Side-chain changes in a minibinder for a Paenibacillus effector

The target is a transmembrane secretion effector from Paenibacillus, or possibly one domain of it.

Target sequence: MSRIIFVEYRIDPAQREKYLRLIQAKLASYSNVVLYEGTDQPNVFVEQYMGTTPEDYVTMKRIRLNEESDWDEVTDCIPGGRTKLHIWEFESK

Starting minibinder: SLKRMKSRVLMVIMRLKRYAKEEDRAKIEEIKEKLFEAKTKEEMRKLAMEVIKIAKADNNEKAEADLRELEALAEELAQ

Predicted complex (target, then binder):
């Protein structure tokens, strides 16, 4: 059985270059992530984490949605802040 | 802040778990849960050191960068 986590949000166009530098630096430490941008939805991004556990999902939700964290610089690039950041877990069928 | 440092430690530990031996992953999760409840830098440092010890014993080359990052965070927590 395998699982993935998707993190999805829209970036303020005025902060796009800042966001790309911040997110690249954050994701550089992860061996299991790919960043996507919408082909017809500019500035809509998805972080896709692969081979994750349910505990990883709980951790990411707490840190990205509910706690002050060093990811806040990324979240600040989202119009509306963390309430507009969405996280989902999916499992293989 | 303490919360920002906690989030850094937690995310490094989540990455390190991917390289841990199967028998060590439950212990790493237990340490992670204690870390969420930690209230001081000293508590966080002690918990980080427990994971550092596990990661060193597992000796997975792929974990080397994350292990060094956790060691640096543990030193920062000791200040």
């Amino acid at each position: 059985m395998s699982r993935i986590i998707f993190v999805e949000y829209r970036i303020d166009p005025a902060q796009r270059e800042k966001y790309l530098r911040l997110i690249q630096a954050k994701l550089a430490s992860y061996s299991n992530v790919v960043l996507y941008e919408g082909t017809d939805q500019p500035n809509v991004f998805v972080e896709q984490y692969m081979g994750t556990t349910p505990e990883d999902y709980v951790t990411m939700k707490r840190i990205r949605l509910n706690e002050e964290s060093d990811w806040d610089e990324v979240t600040d690039c989202i119009p509306g802040g963390r309430t507009k950041l969405h996280i989902w877990e999916f499992e293989s069928k | 802040s303490l919360k920002r440092m906690k989030s850094r430690v937690l995310m490094v530990i989540m990455r390190l778990k991917r390289y841990a031996k199967e028998e060590d992953r439950a212990k790493i999760e237990e340490i992670k849960e204690k870390l969420f409840e930690a209230k001081t830098k000293e508590e966080m440092r002690k918990l980080a050191m427990e994971v550092i010890k596990i990661a060193k014993a597992d000796n997975n080359e792929k974990a080397e960068a994350d292990l060094r990052e956790l060691e640096a965070l543990a030193e920062e927590l000791a200040q």

All structures and binding outcomes here are computed predictions, with no experiment behind them.

The first design is S7A/R18L, and by the model's reckoning it is a far weaker binder than the starting sequence, which remains the running best. Both positions lie in the binder's first helix. S7 hydrogen-bonds to the target's D70, and R18 to the backbone of the target's M50 and G51. Neither new side chain can make such bonds, which may be why no reliable complex emerges.

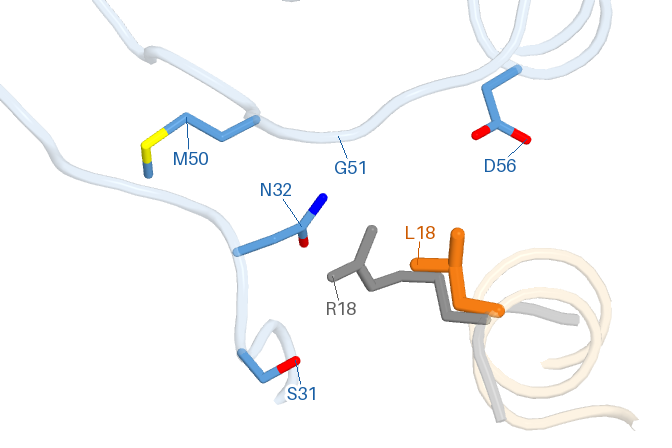
R18L laid onto the earlier pose near target N32, M50 and G51, with the old side chain gray, the new one orange and target residues blue. Each close-up shows one of several predicted models, with close polar atoms joined by dashes; the discussion ignores those that don't recur across predictions.

From what the model says, S7Y/K17E likely diminishes binding greatly, leaving the binder's placement uncertain. The binder's K17 forms a salt bridge with target D56 and a hydrogen bond with target T53, so glutamate could turn attraction into repulsion. Tyrosine may also be too large where S7 nestles against target I63 and S69.

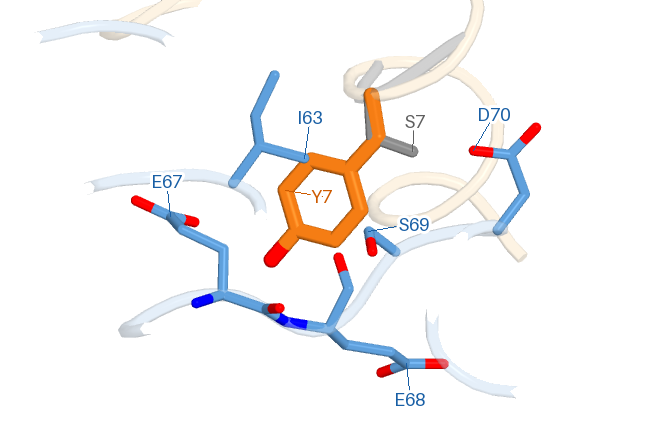
S7Y laid onto the earlier pose near target I63, S69 and D70.

Against the running best, S1K/K17M is predicted to be far worse, again without a dependable pose. Methionine keeps much of lysine's length but lacks the charge that pairs with target D56. The binder's first residue also gives up the serine that hydrogen-bonds to target E68, so either change could be responsible.

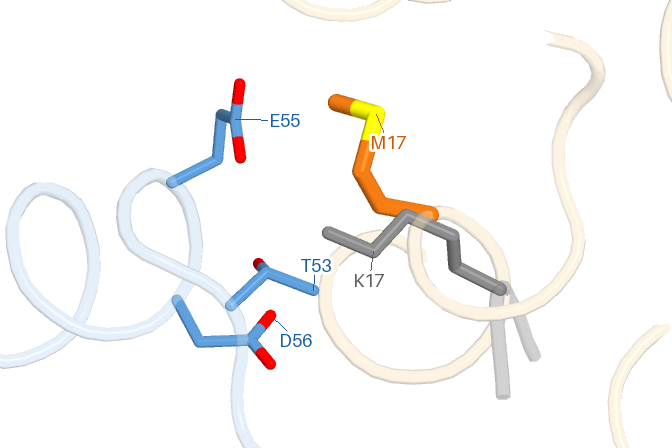
K17M with target T53, E55 and D56.

The M11H/R15H variant is, in the model's estimate, a much weaker binder, and it finds no convincing fit. In the first helix, M11 rests on target I63 and W71, while R15 lies along target S29 and Y30 and bonds to the S29 backbone. Short, stiff histidines may be unable to follow the paths of these flexible side chains.

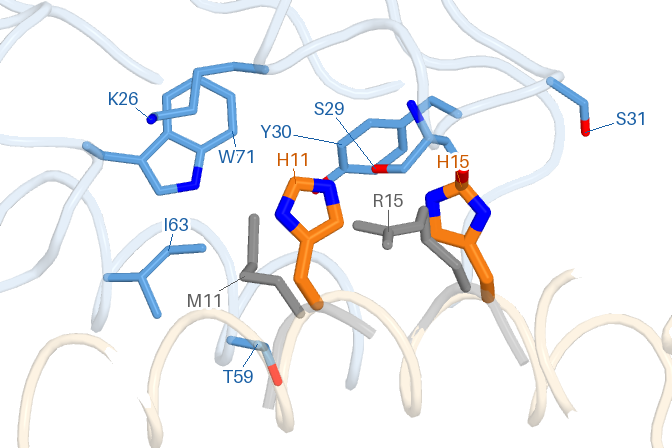
M11H/R15H with target S29, Y30, I63 and W71.

The model suggests that S7M/E29K sharply reduces binding, and it cannot place the variant with confidence. E29, in the binder's second helix, sits by target E55 and D56, so lysine looks attractive on charge alone. Any benefit may be hidden by the replacement of the small hydroxyl-bearing S7 with a long nonpolar chain.

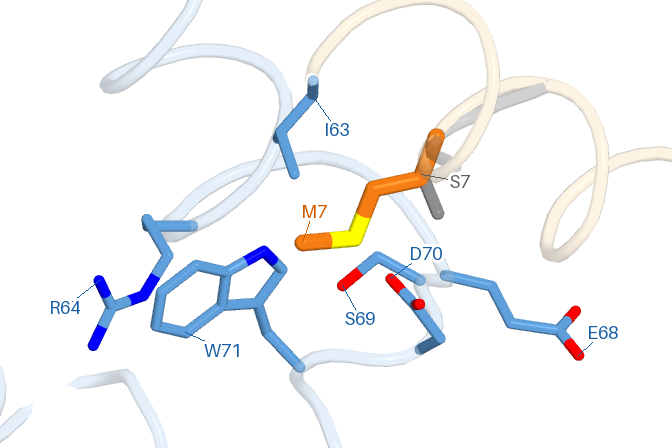
S7M laid onto the earlier pose near target I63, S69 and D70.

For S1H/R4S the prediction is far worse than for the running best, with no trustworthy complex. The binder's R4 lies across the target's loop from E68 to D70, bonds to the S69 backbone and forms a salt bridge with E73. Serine has neither the reach nor the charge for this, though the change at S1 may contribute too.

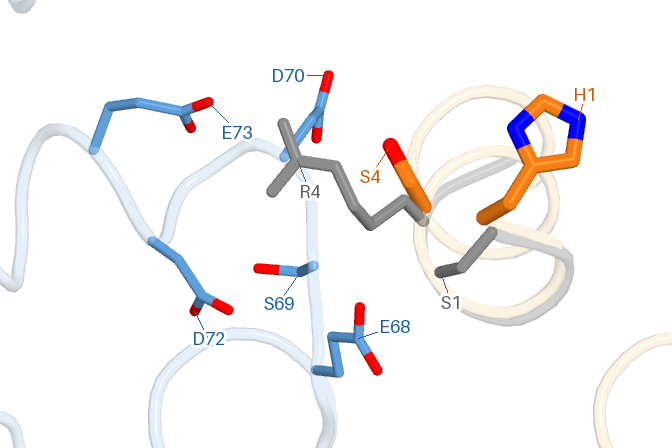
S1H/R4S laid onto the earlier pose near target E68, D70 and E73.

By the model's reckoning, R8E/E29Q binds far more weakly and has no settled pose. Glutamine removes a negative charge near target D56, but glutamate adds one where the binder's R8 rests on target D70. Repulsion from that acidic loop is a plausible cause, although the two changes cannot be separated.

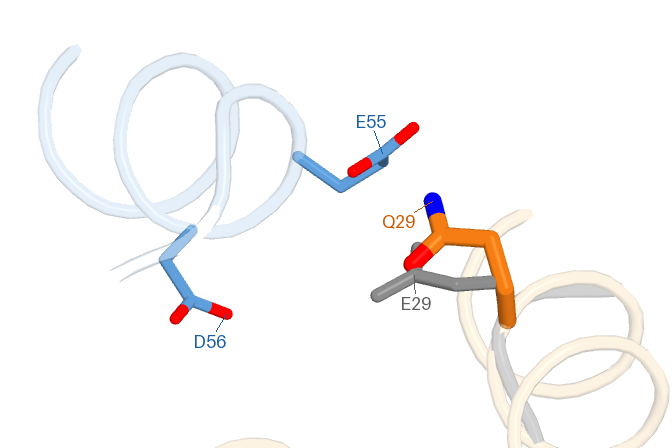
E29Q laid onto the earlier pose near target E55 and D56.

From what the model says, M11D/L35M likely enhances binding, and it becomes the running best. The binder's D11 trades methionine's nonpolar contacts for hydrogen bonds to target Y30 and W71. Both rings carry a hydrogen-bond donor that a carboxylate can accept from, a pairing histidine may be less suited to make. The binder's R4 gains a salt bridge with target D70, while S7 loses one of its bonds to that residue. Position 35 has no lasting target contact before or after, so D11 is the likelier, though unproven, source of the gain.

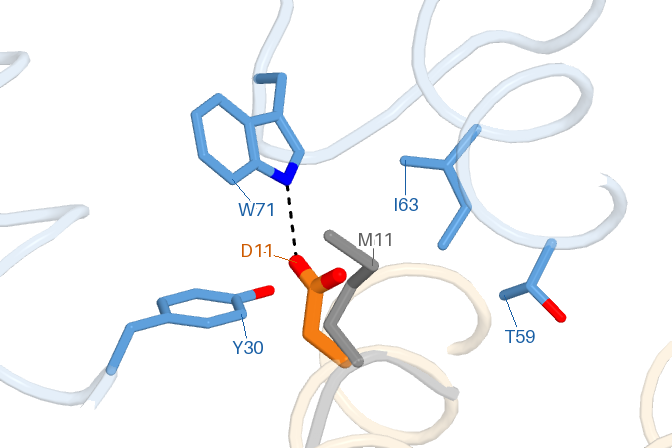
M11D with target Y30, I63 and W71.

Compared with this new running best, R4W/R15Q is predicted to be far worse, and its position on the target is unresolved. Tryptophan cannot keep R4's salt bridge to target D70, and glutamine is shorter than the arginine lying on target S29 and Y30. Losing two positive charges probably matters against such an acidic surface.

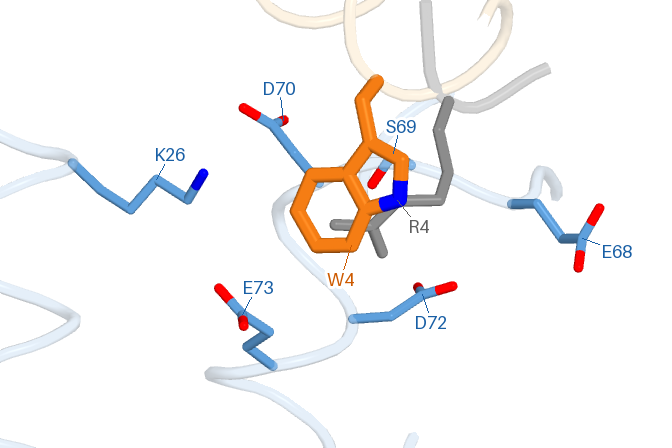
R4W with target E68, S69, D70 and E73.

The R8H/R18D variant is modelled as a weaker binder than the running best. H8 still rests on target D70. The binder's D18, however, loses arginine's contact with target N32 and its bond to the G51 backbone, and brings a negative charge close to target D56. The contacts point to position 18 as the main cost.

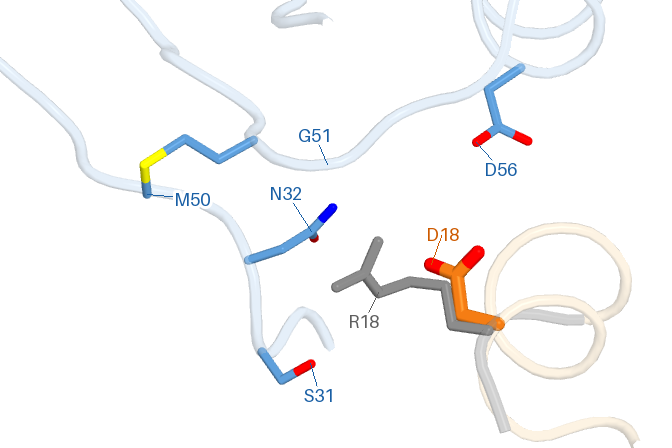
R18D with target N32, G51 and D56.

The model indicates that S7K/E69L greatly diminishes binding, with no credible pose. The binder's E69, in its fourth helix, only grazes target S29. Lysine at position 7 might seem to suit the target's acidic loop, but the serine it replaces fits closely against target I63 and S69, and there may be no room for a long chain.

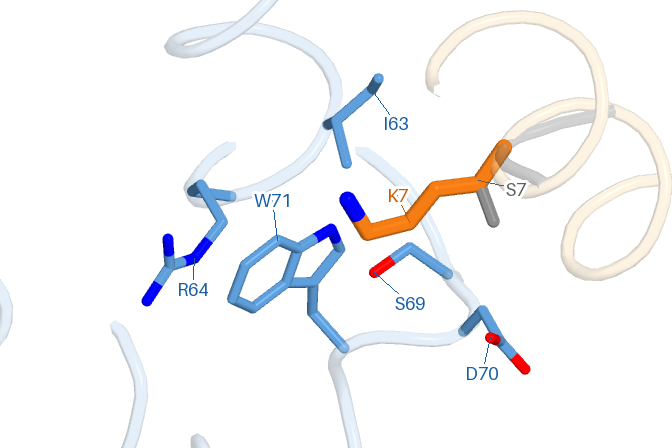
S7K laid onto the earlier pose near target I63, S69 and D70.

Set against the running best, R4Q/Y19I comes out far worse in the prediction. Q4 still touches target E68 and S69 but loses the salt bridge to D70 and the bond to the S69 backbone. I19, late in the first helix, loses tyrosine's hydrogen bond to target S31. Touching the loop is apparently no substitute for these polar links.

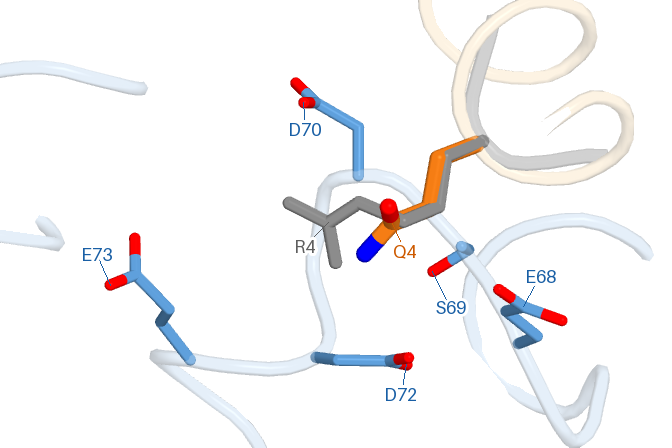
R4Q with target E68, S69 and D70.

By the model's reckoning, K17E/R18M is a far weaker binder, with no well-defined complex. Together these changes strip the first helix of the groups that bond to target T53, D56 and the G51 backbone. They also put a carboxylate where target D56 previously had a positive partner, which probably compounds the loss.

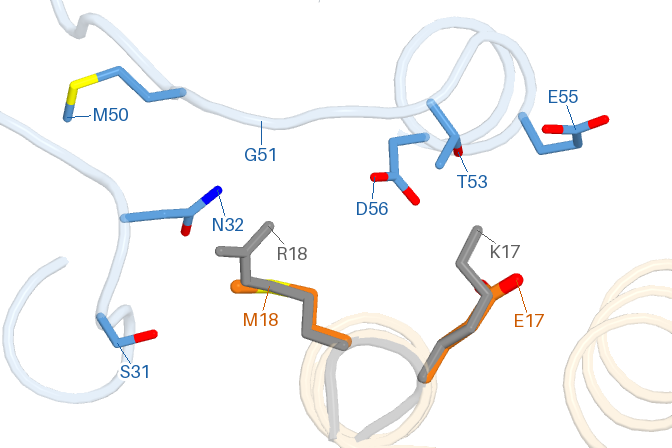
K17E/R18M laid onto the earlier pose near target G51, T53 and D56.

From what the model says, V12T/N60S likely has little effect on binding, and the running best stays. Neither position 12 in the binder's first helix nor position 60 in one of its loops keeps contact with the target, before or after, which fits the outcome.

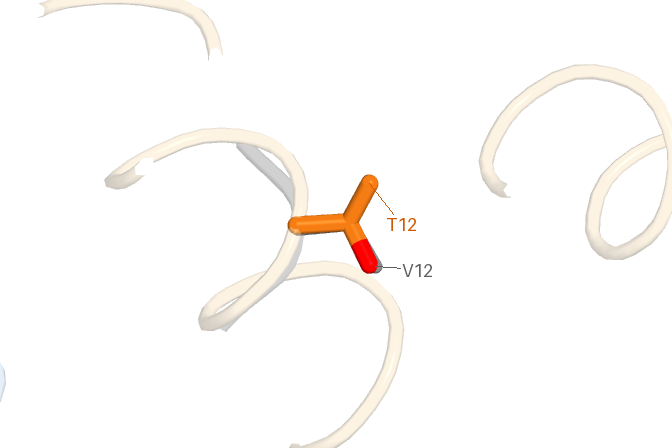
V12T, with no target residue close enough to be drawn.

Relative to the running best, K32Y/F36W is predicted to be far worse, and no secure pose is found. In the binder's second helix, K32 hydrogen-bonds to target T59 and the E55 backbone, and F36 lies on target T59 and R62. Both side chains become bulkier against the same target helix, but the old contacts do not show that either is unsuitable.

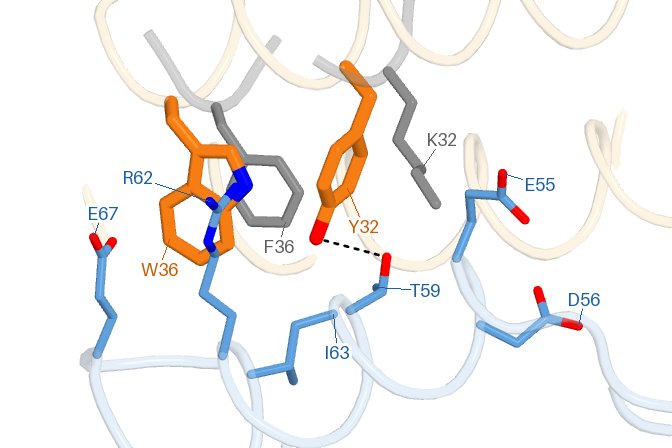
K32Y/F36W with target E55, D56, T59 and R62.

In the model's estimate, S7T/F36W is a stronger binder, and it becomes the running best. T7 keeps serine's contacts with target I63 and S69 and its bond to the D70 backbone. Unlike the other replacements there, it is both small and hydroxyl-bearing. W36 lies on target R62 and I63, where its broad ring may offer more surface than phenylalanine. The binder's E33 gains a salt bridge to target R62, while K32 loses its bond to the target's E55 backbone. Neither change can be credited alone.

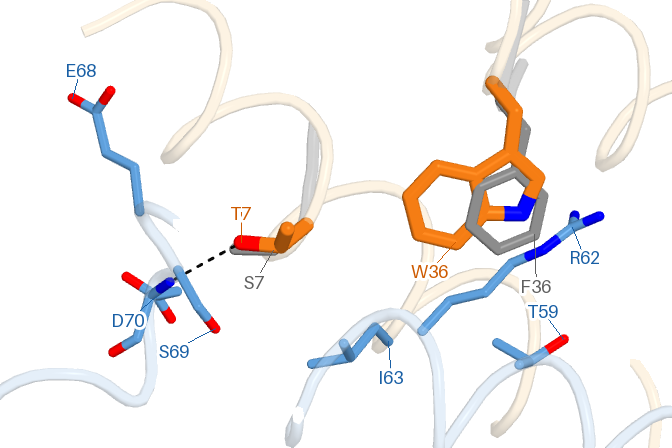
S7T/F36W with target R62, I63, S69 and D70.

The model suggests that E30K/K32Y enhances binding further, so it too is carried forward. Position 30 of the binder has no regular contact with the target. Y32 gives up lysine's hydrogen bond to target T59, spreads across target E55, D56 and T59, and hydrogen-bonds to D56. A ring with a donor at its tip plausibly suits this acidic helix face. Yet Y32 and W36 fared very poorly together without T7 and K30, so their value appears to depend on context, in a way the contacts do not explain.

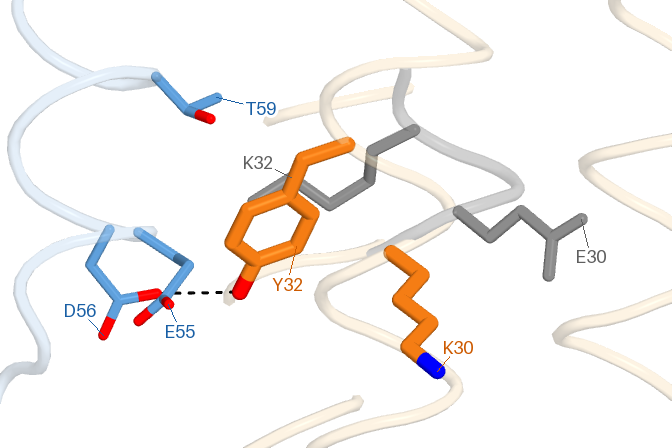
E30K/K32Y with target E55, D56 and T59.

Against this running best, R25A/W36F is predicted to be far worse and yields no reliable pose. W36 now rests on target R62 and N66, and a smaller ring may cover them less well. The binder's R25 makes no lasting target contact, but an indirect effect cannot be excluded, particularly as earlier designs tolerate F36.

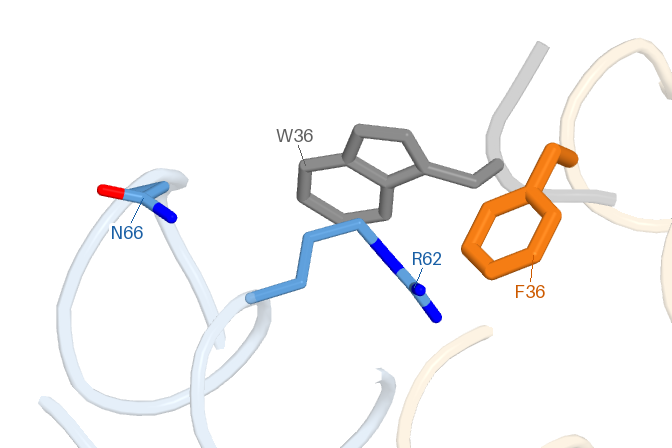
W36F with target R62 and N66.

By the model's reckoning, R18F/Y32E is a far weaker binder than the running best. F18 touches target Y30, N32, T52 and D56, but cannot make arginine's hydrogen bonds to target S31 and the backbone of M50 and G51. E32 only brushes target T59 and loses tyrosine's bond to D56. The added nonpolar contact apparently fails to offset these losses.

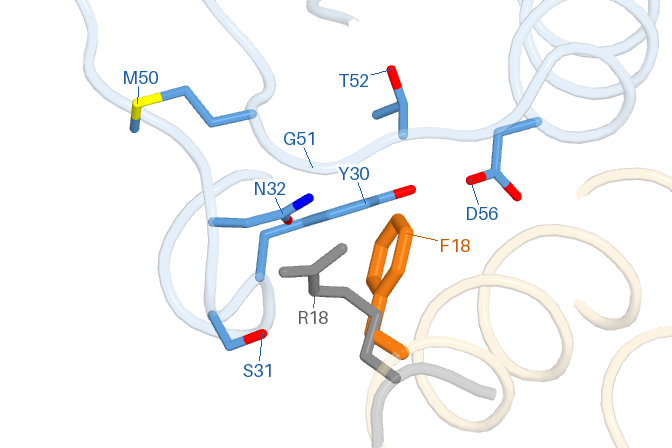
R18F with target Y30, N32, G51 and D56.

The best design overall carries S7T/M11D/E30K/K32Y/L35M/F36W. It is predicted to bind far better than the starting minibinder, with a confidently modelled interface.

Final sequence: SLKRMKTRVLDVIMRLKRYAKEEDRAKIEKIYEKMWEAKTKEEMRKLAMEVIKIAKADNNEKAEADLRELEALAEELAQ

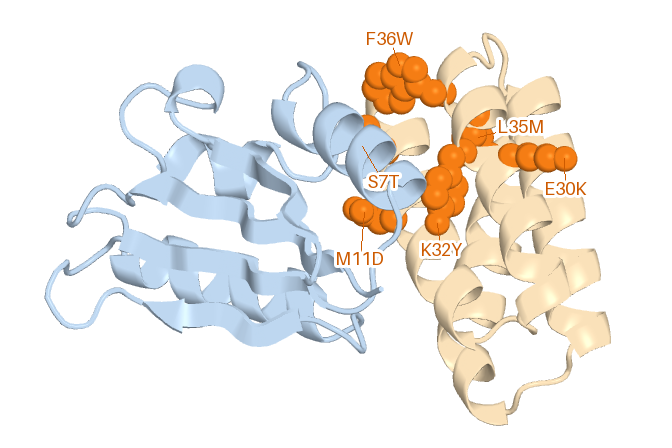
The final complex, with the target pale blue, the binder pale orange and the side chains that differ from the start as orange spheres.

The predictions favor a binder whose first helix meets this acidic target with long, positive side chains: R4 for the target's D70 and E73, K17 for T53 and D56, and R18 for the backbone of M50 and G51. They also favor keeping R8 beside target D70 and R15 along target S29 and Y30. Binder position 7 appears to need a small hydroxyl-bearing residue, and position 11 does well with an aspartate that accepts hydrogen bonds from target Y30 and W71. On the second helix, Y32 over target E55, D56 and T59 and W36 over target R62 and N66 are favored in the company of T7 and K30, with E33 pairing with target R62.

The predictions disfavor long or bulky residues at binder position 7, loss of the positive charges at 4, 17 and 18, and new acids at 8, 17, 18 or 32. Because every design changes two residues at once, these preferences are inferences, best supported where several different replacements point the same way.